Designing a minibinder against a DJ-1/PfpI family protein

The target is a DJ-1/PfpI family protein from Pseudomonadota, possibly just one domain of it. The binder has 63 residues.

Target sequence: MQLDGKTIAILIAPRGTEDVEFVRPAQALTEAGAKVVAVSLEAGTAETVNQDLDPGSRHPVDATVSDVSASGFDGLVIPGGTVGADKIRGSAEAVAFVRGFFEAGKPVAAICHGPWALVEAGVLEGAG

Starting binder: MTYIAKLSSGGLLFAAAFDDDDYESYLEVRERLEDDPDAEFFESDEPAPEAAVLALMDWLARR

The predicted pose of the binder on its target:
């Protein structure tokens, strides 16, 4: 498969990540042969939302940002969801995890509000 | 319609994808990047989650 041997992190907030922006990337990457790891701010189960306001689904957390670094992954996906993205960008450990991908030259894909973490990581500072 | 901002230069490899409902967020990212000669902006018929993943997979397949 196209991504055999690759390991991809998908960030998921403890609450507030947009469900389809987590589920669809995870499905597509898995179907391409990648190992997908759900990385969150805390262990346990993450609760997603639909359309920012409606309860979504529950997803197990595979690792936390305090326990992993970009060196363990080939790429990163950052889903949106206003509440979820706000929690992620407010975590210094999550921002450091994201910054590590850029420092290692590894690809990052962000969806909707997911780029807020990129702003906090300093990647977009050139725009002012 | 999906709006995409990509930057692929010097060790920075990222794509951000936005649905029509998030157009203002797209503009915020675009304004930060539009002076960068290596930034690209375009539209896609793929939904934003799929468009973002396709960009990621394209980079990973080339490595």
């Amino acid at each position: 498969m196209q991504l055999d041997g690759k390991t991809i992190a998908i960030l998921i907030a403890p609450r507030g990540t947009e469900d389809v922006e987590f589920v669809r990337p995870a499905q597509a990457l898995t179907e391409a042969g990648a190992k997908v790891v759900a990385v969150s701010l805390e262990a346990g189960t993450a609760e997603t939302v639909n359309q920012d306001l409606d309860p979504g689904s529950r997803h197990p957390v595979d690792a936390t940002v305090s326990d992993v670094s970009a060196s363990g992954f080939d790429g990163l996906v950052i889903p949106g969801g206003t509440v979820g993205a706000d929690k992620i960008r407010g975590s210094a450990e999550a921002v450091a995890f994201v910054r590590g991908f850029f420092e290692a030259g590894k690809p990052v894909a962000a969806i909707c509000h997911g780029p807020w973490a990129l702003v906090e990581a300093g990647v977009l500072e050139g725009a002012g | 319609m999906t709006y995409i901002a990509k930057l692929s230069s010097g060790g920075l490899l990222f794509a951000a994808a936005f649905d029509d409902d998030d157009y203002e967020s797209y503009l915020e990212v675009r304004e930060r990047l539009e002076d960068d000669p290596d930034a690209e902006f375009f539209e896609s018929d793929e939904p934003a989650p799929e468009a973002a993943v396709l960009a990621l997979m394209d980079w990973l397949a080339r490595r």

The site centres on a target strand, V108 to I111, and the loop residue C112. The binder's second strand lies alongside, with L13, A15 and A17 making backbone hydrogen bonds to it. On one side, the binder's first helix meets the target's P115, V119 and L124. On the other, its second helix covers the target's R24, P25, L29 and P107.

Every structure here, and every gain, loss or lack of change, is a computed estimate rather than a measurement. Each mutant is built on and compared with the working design, the best one so far. Replacements are always in the binder.

The first mutant is A16I, in the second strand, where alanine only grazes the target's A110 and P115. If A16I is introduced, the predicted verdict for binding is improvement. Isoleucine packs against both and reaches the target's L118, although a few contacts elsewhere are lost. A larger, branched side chain suits a strand and probably fills a nonpolar hollow that alanine leaves empty. This becomes the working design.

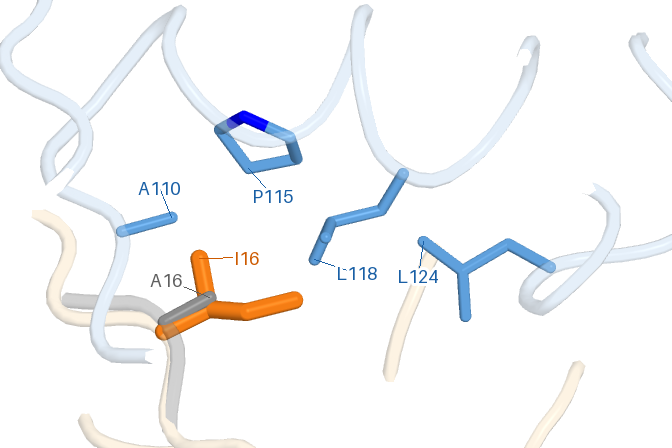
A16I beside the target's A110, P115, L118 and L124, with the old side chain gray, the new one orange and target residues blue. Here and below, any dashes link polar atoms that lie close in one sampled model; the text follows the consensus of the predictions, so the two can differ.

Next come S8R and A48P. S8, in the first strand, has no lasting target contact, and A48, in the second helix, brushes the target's I111. Together they are predicted to weaken binding, and neither is kept. The contacts hardly change and do not explain the loss, though proline can disturb a helix.

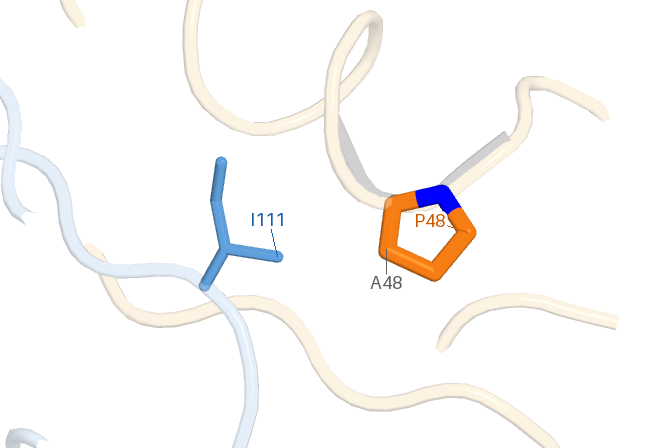
A48P near the target's I111.

A15V is paired with D22T. The backbone of A15 bonds to the target's V108 and A110, and D22, in a loop, rests on the target's C112. It would seem that the pair leaves predicted affinity about where it was. Valine adds packing on the target's A109 and threonine on its H113, but the binder's I16 loses touch with L118, which may offset the gains. The working design stays.

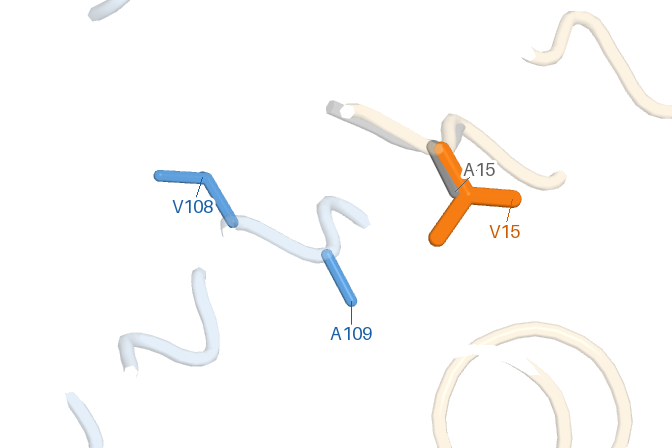
A15V with the target's V108 and A109.

The next mutant combines K6S, at a first-strand position with no steady target contact, and I16A, at the residue lying against the target's A110, P115 and L118. If both are introduced, the predicted verdict is severe impairment, so they are dropped. S6 makes no steady contact either, and alanine holds only P115. Lost packing at 16 is the likely cause, in line with the first mutant, though K6S may contribute.

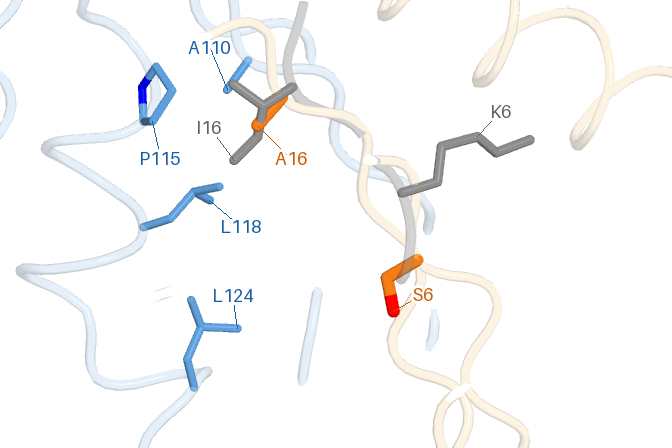
I16A and K6S, with the target's A110, P115, L118 and L124.

E50D shortens a second-helix residue that forms a salt bridge with the target's R24. This replacement is predicted to leave binding much as it is. Aspartate keeps the bridge and also packs on R24, so either acid appears able to supply the charge. It is not adopted here.

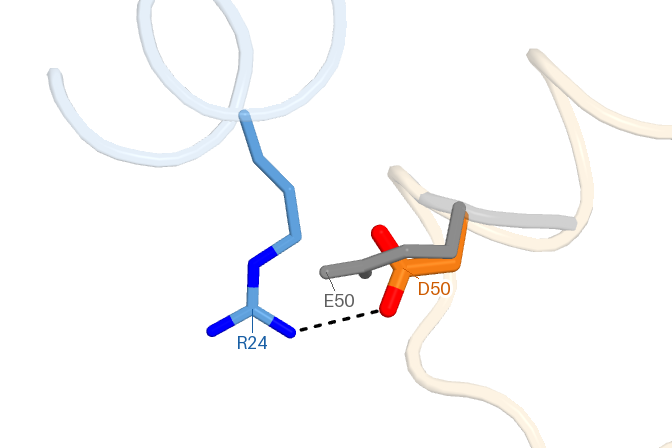
E50D and the target's R24.

A15V now returns with W59E. A15 pairs through its backbone with the target's V108 and A110, while W59, late in the second helix, leans on the target's P107. It would seem that these leave predicted affinity higher. Valine again adds contact with the target's A109, and glutamate still touches P107, suggesting that a large ring is unnecessary there. Neither replacement is tested alone, so the credit is shared, and both enter the working design.

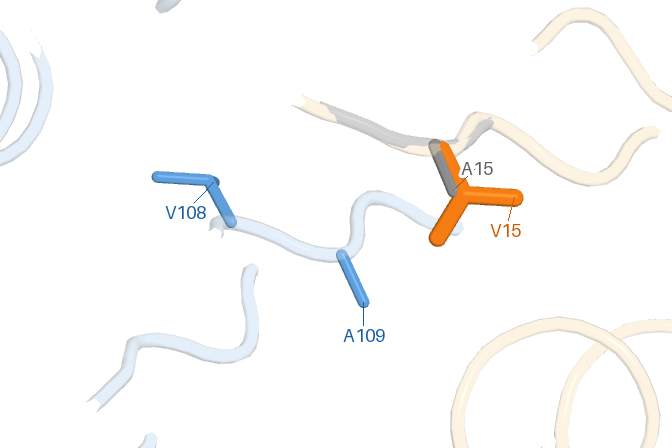
A15V against the target's V108 and A109.

Now take F18L with R63Q. F18 ends the second strand and covers the target's C112 and P115. R63, the last residue, touches the target's P107 and hydrogen bonds to the backbone of its G105. If these are introduced, the computed verdict is severe impairment. Leucine keeps only C112, and glutamine loses the hydrogen bond, just skimming the target's K6 and P107. Both side chains may be too short for their jobs, and neither is kept.

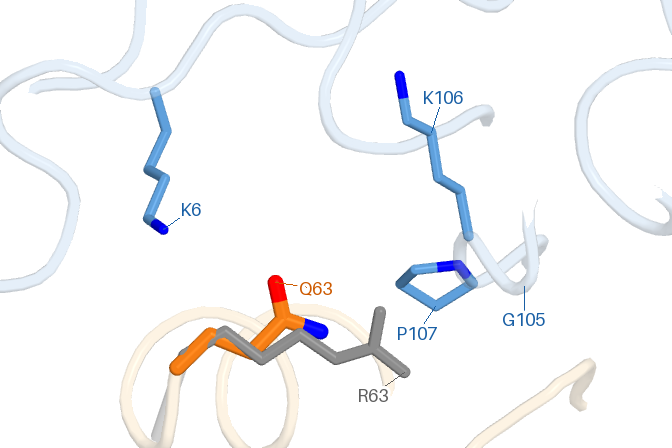
R63Q near the target's K6, G105, K106 and P107.

L12F and F18Y alter the two ends of the second strand, where L12 touches the target's P107 and F18 its C112 and P115. The pair is predicted to weaken binding greatly and is discarded. F12 moves to the target's F102 and G105, Y18 misses P115, and the binder's V15 loses A109. Added bulk at both ends may unseat the strand.

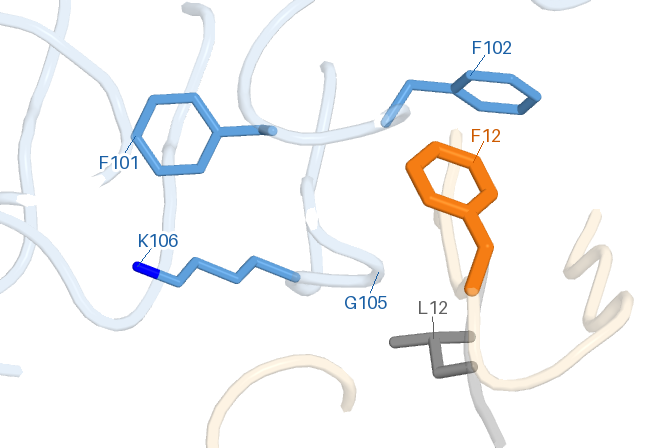
L12F with the target's F101, F102, G105 and K106, the old binder laid onto the new pose.

The following mutant carries L7A and D22E. L7, in the first strand, contacts the target's A127, while D22 sits on the target's C112 and hydrogen bonds to its H113. It would seem that they leave predicted affinity far lower. Glutamate keeps both interactions and adds packing on H113, but alanine loses A127. Trimming L7 might also loosen the binder's own core, though the two effects cannot be separated. Both are set aside.

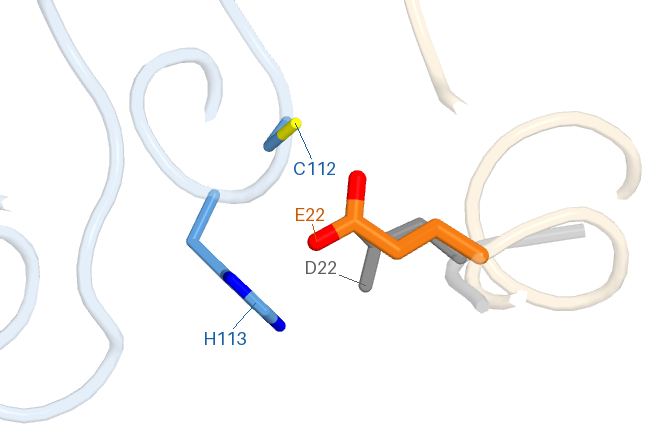
D22E beside the target's C112 and H113.

D22N is then combined with L56K. D22 meets the target's C112 and H113, and L56, in the second helix, lies on the target's P107 and A109. If both are introduced, the predicted verdict is severe impairment, and they are rejected. No reliable bound arrangement emerges, so there are no new contacts to read. Placing a charged lysine on a nonpolar patch is a plausible cause, but D22N cannot be cleared.

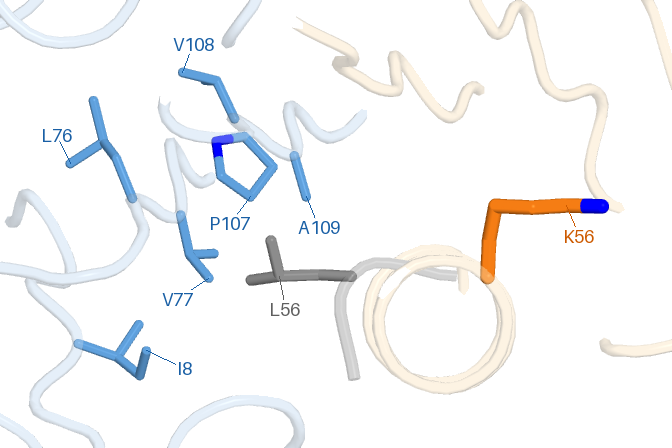
L56K laid onto the earlier design's pose, among the target's I8, L76, V77, P107, V108 and A109.

D22T and E50D are now tried together, changing the acid that bonds to the target's H113 and the one paired with its R24. They are predicted to strengthen binding. Threonine gives up the hydrogen bond but packs on C112 and H113, and aspartate preserves the salt bridge. The binder's D19 and P49 also gain contact with the target's C112 and I111, respectively. Closer packing may explain the gain, but since each replacement appeared earlier in a neutral mutant, the benefit may depend on context. Both join the working design.

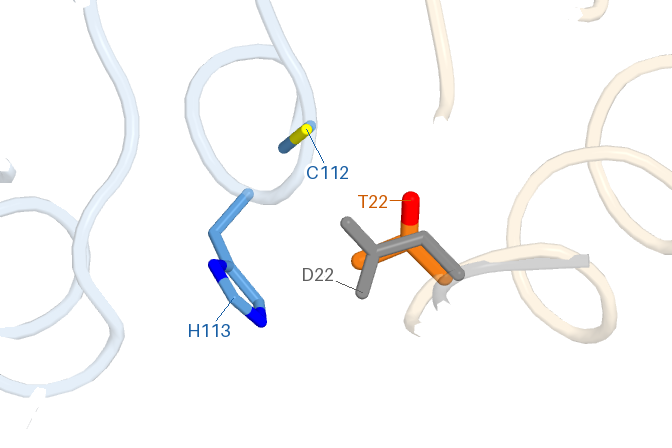
D22T with the target's C112 and H113.

Next are F18M and D19M. F18 covers the target's C112 and P115, and the loop residue D19 touches C112 while lying near the like charge of the target's E21. It would seem that the two leave predicted affinity far lower. M18 retains both partners, but M19 has no lasting contact, and the binder's V15 and I16 lose A109 and A110. Any relief of repulsion is apparently outweighed by a less snug strand. Neither is kept.

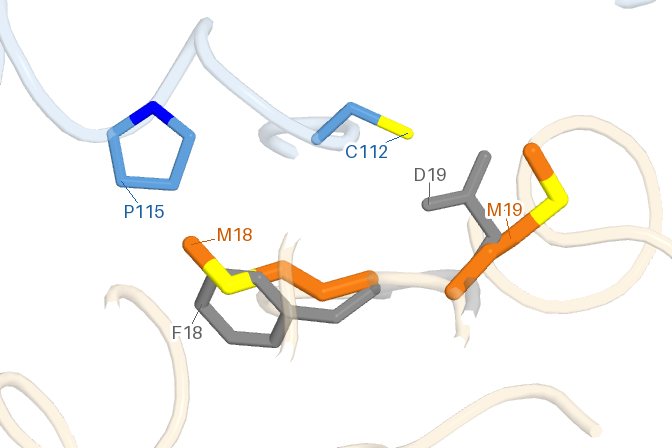
F18M and D19M, with the target's C112 and P115.

I16V comes with L56Q. I16 packs on the target's A110, P115 and L118, and L56 on its P107 and A109. If these are introduced, the expected verdict is impairment. Valine no longer reaches L118. Glutamine keeps leucine's partners and adds hydrogen bonds to the target backbone at L76 and P107, but these may not repay the cost of burying a polar group. Either change could be responsible, and both are dropped.

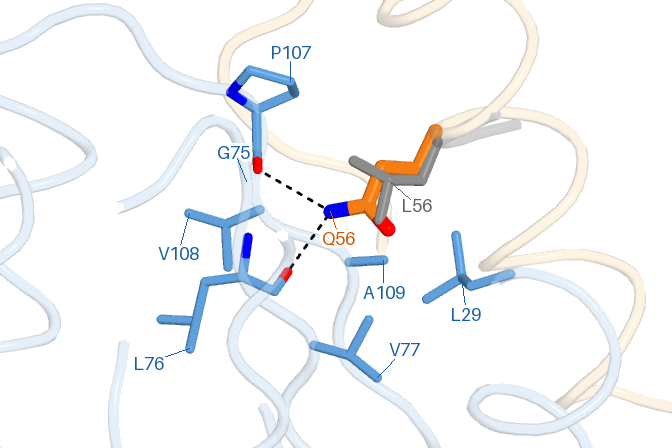
L56Q among the target's L29, G75, L76, V77, P107, V108 and A109.

F18Y alone adds a hydroxyl to the ring lying on the target's C112 and P115. It is predicted to leave binding essentially as is. Tyrosine keeps both contacts, so the hydroxyl seems tolerated without being useful. The working design retains phenylalanine.

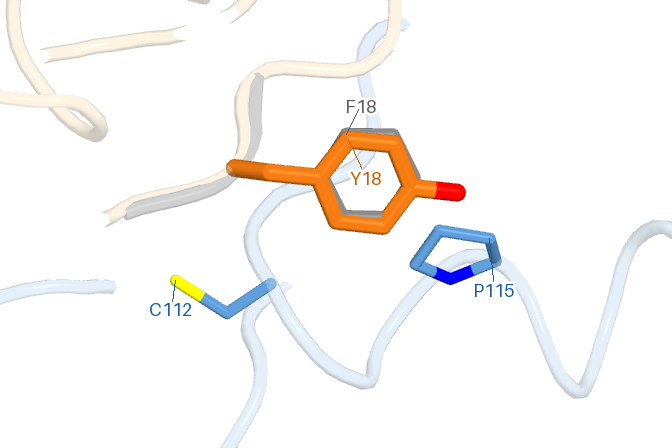
F18Y against the target's C112 and P115.

L12F alone enlarges the residue that touches the target's P107. It would seem that this leaves predicted affinity lower, and leucine stays. Phenylalanine still contacts P107, so the contacts give no clear reason. The result does point toward L12F as part of the loss in its earlier pairing with F18Y.

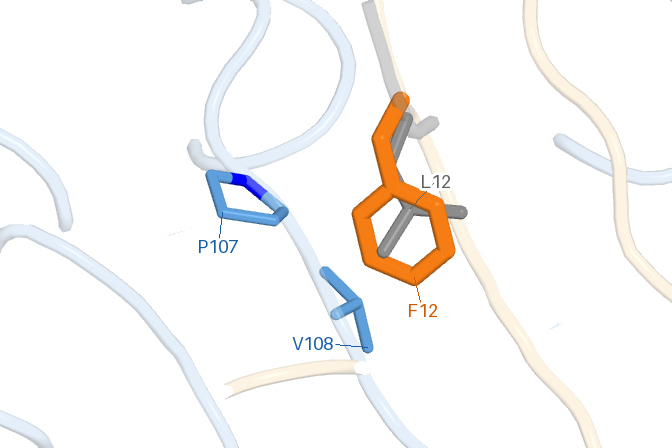
L12F near the target's P107 and V108.

A17W is paired with R32I. The backbone of A17 bonds to the target's A110 and C112, and R32, in the first helix, only skirts the target's V119 and L124. If both are introduced, the predicted verdict is severe impairment. Isoleucine packs on the target's L124 and E125, but W17 loses both backbone bonds, and its strand neighbours lose packing. Tryptophan probably pushes the strands apart, though it is not tested alone. Neither is carried forward.

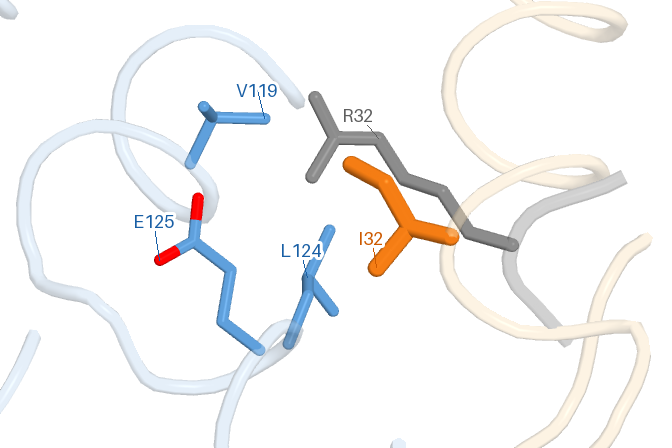
R32I with the target's V119, L124 and E125.

A52E puts an acid in the second helix, where alanine rests on the target's I111. This replacement is predicted to weaken binding sharply and is not kept. Glutamate touches the target's A109 and I111, neither of which can balance its charge, while the binder's I16 and F18 lose A110 and C112. A buried charge and crowding are the likely reasons.

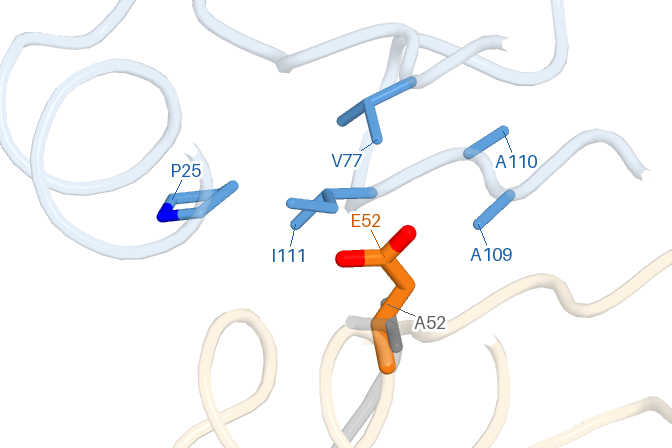
A52E among the target's P25, V77, A109, A110 and I111.

The best design overall carries A15V, A16I, D22T, E50D and W59E. Its predicted binding is far better than that of the start, and its interface is modelled with confidence.

Final binder: MTYIAKLSSGGLLFVIAFDDDTYESYLEVRERLEDDPDAEFFESDEPAPDAAVLALMDELARR

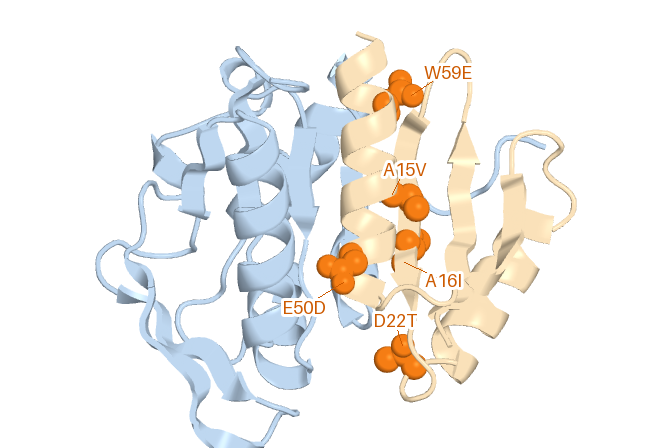
The final complex, with the target pale blue, the binder pale orange and side chains that differ from the start as orange spheres.

The predictions favor a binder that pairs its strand with the target's V108 to C112 through the backbone at binder positions 13, 15 and 17. Along that strand, the best-supported choice is isoleucine at 16, reaching the target's A110, P115 and L118. Leucine is preferred to phenylalanine at 12, and either phenylalanine or tyrosine serves at 18. The unvaried F14 covers the target's F102 and L124. Valine at 15, a small residue at 17, and D19 and T22 beside the target's C112 complete the favored pattern, though the evidence for these comes from paired replacements.

In the binder's second helix, the predictions favor alanine at 52 and, less certainly, leucine at 56 against the target's nonpolar strand. Either acid at 50 pairs with the target's R24, glutamate is accepted at 59, and arginine at 63 reaches the target's G105 backbone. The changes to avoid are charged or polar groups on the helix's buried face, bulk that disturbs the strand pairing, and a smaller side chain at 16.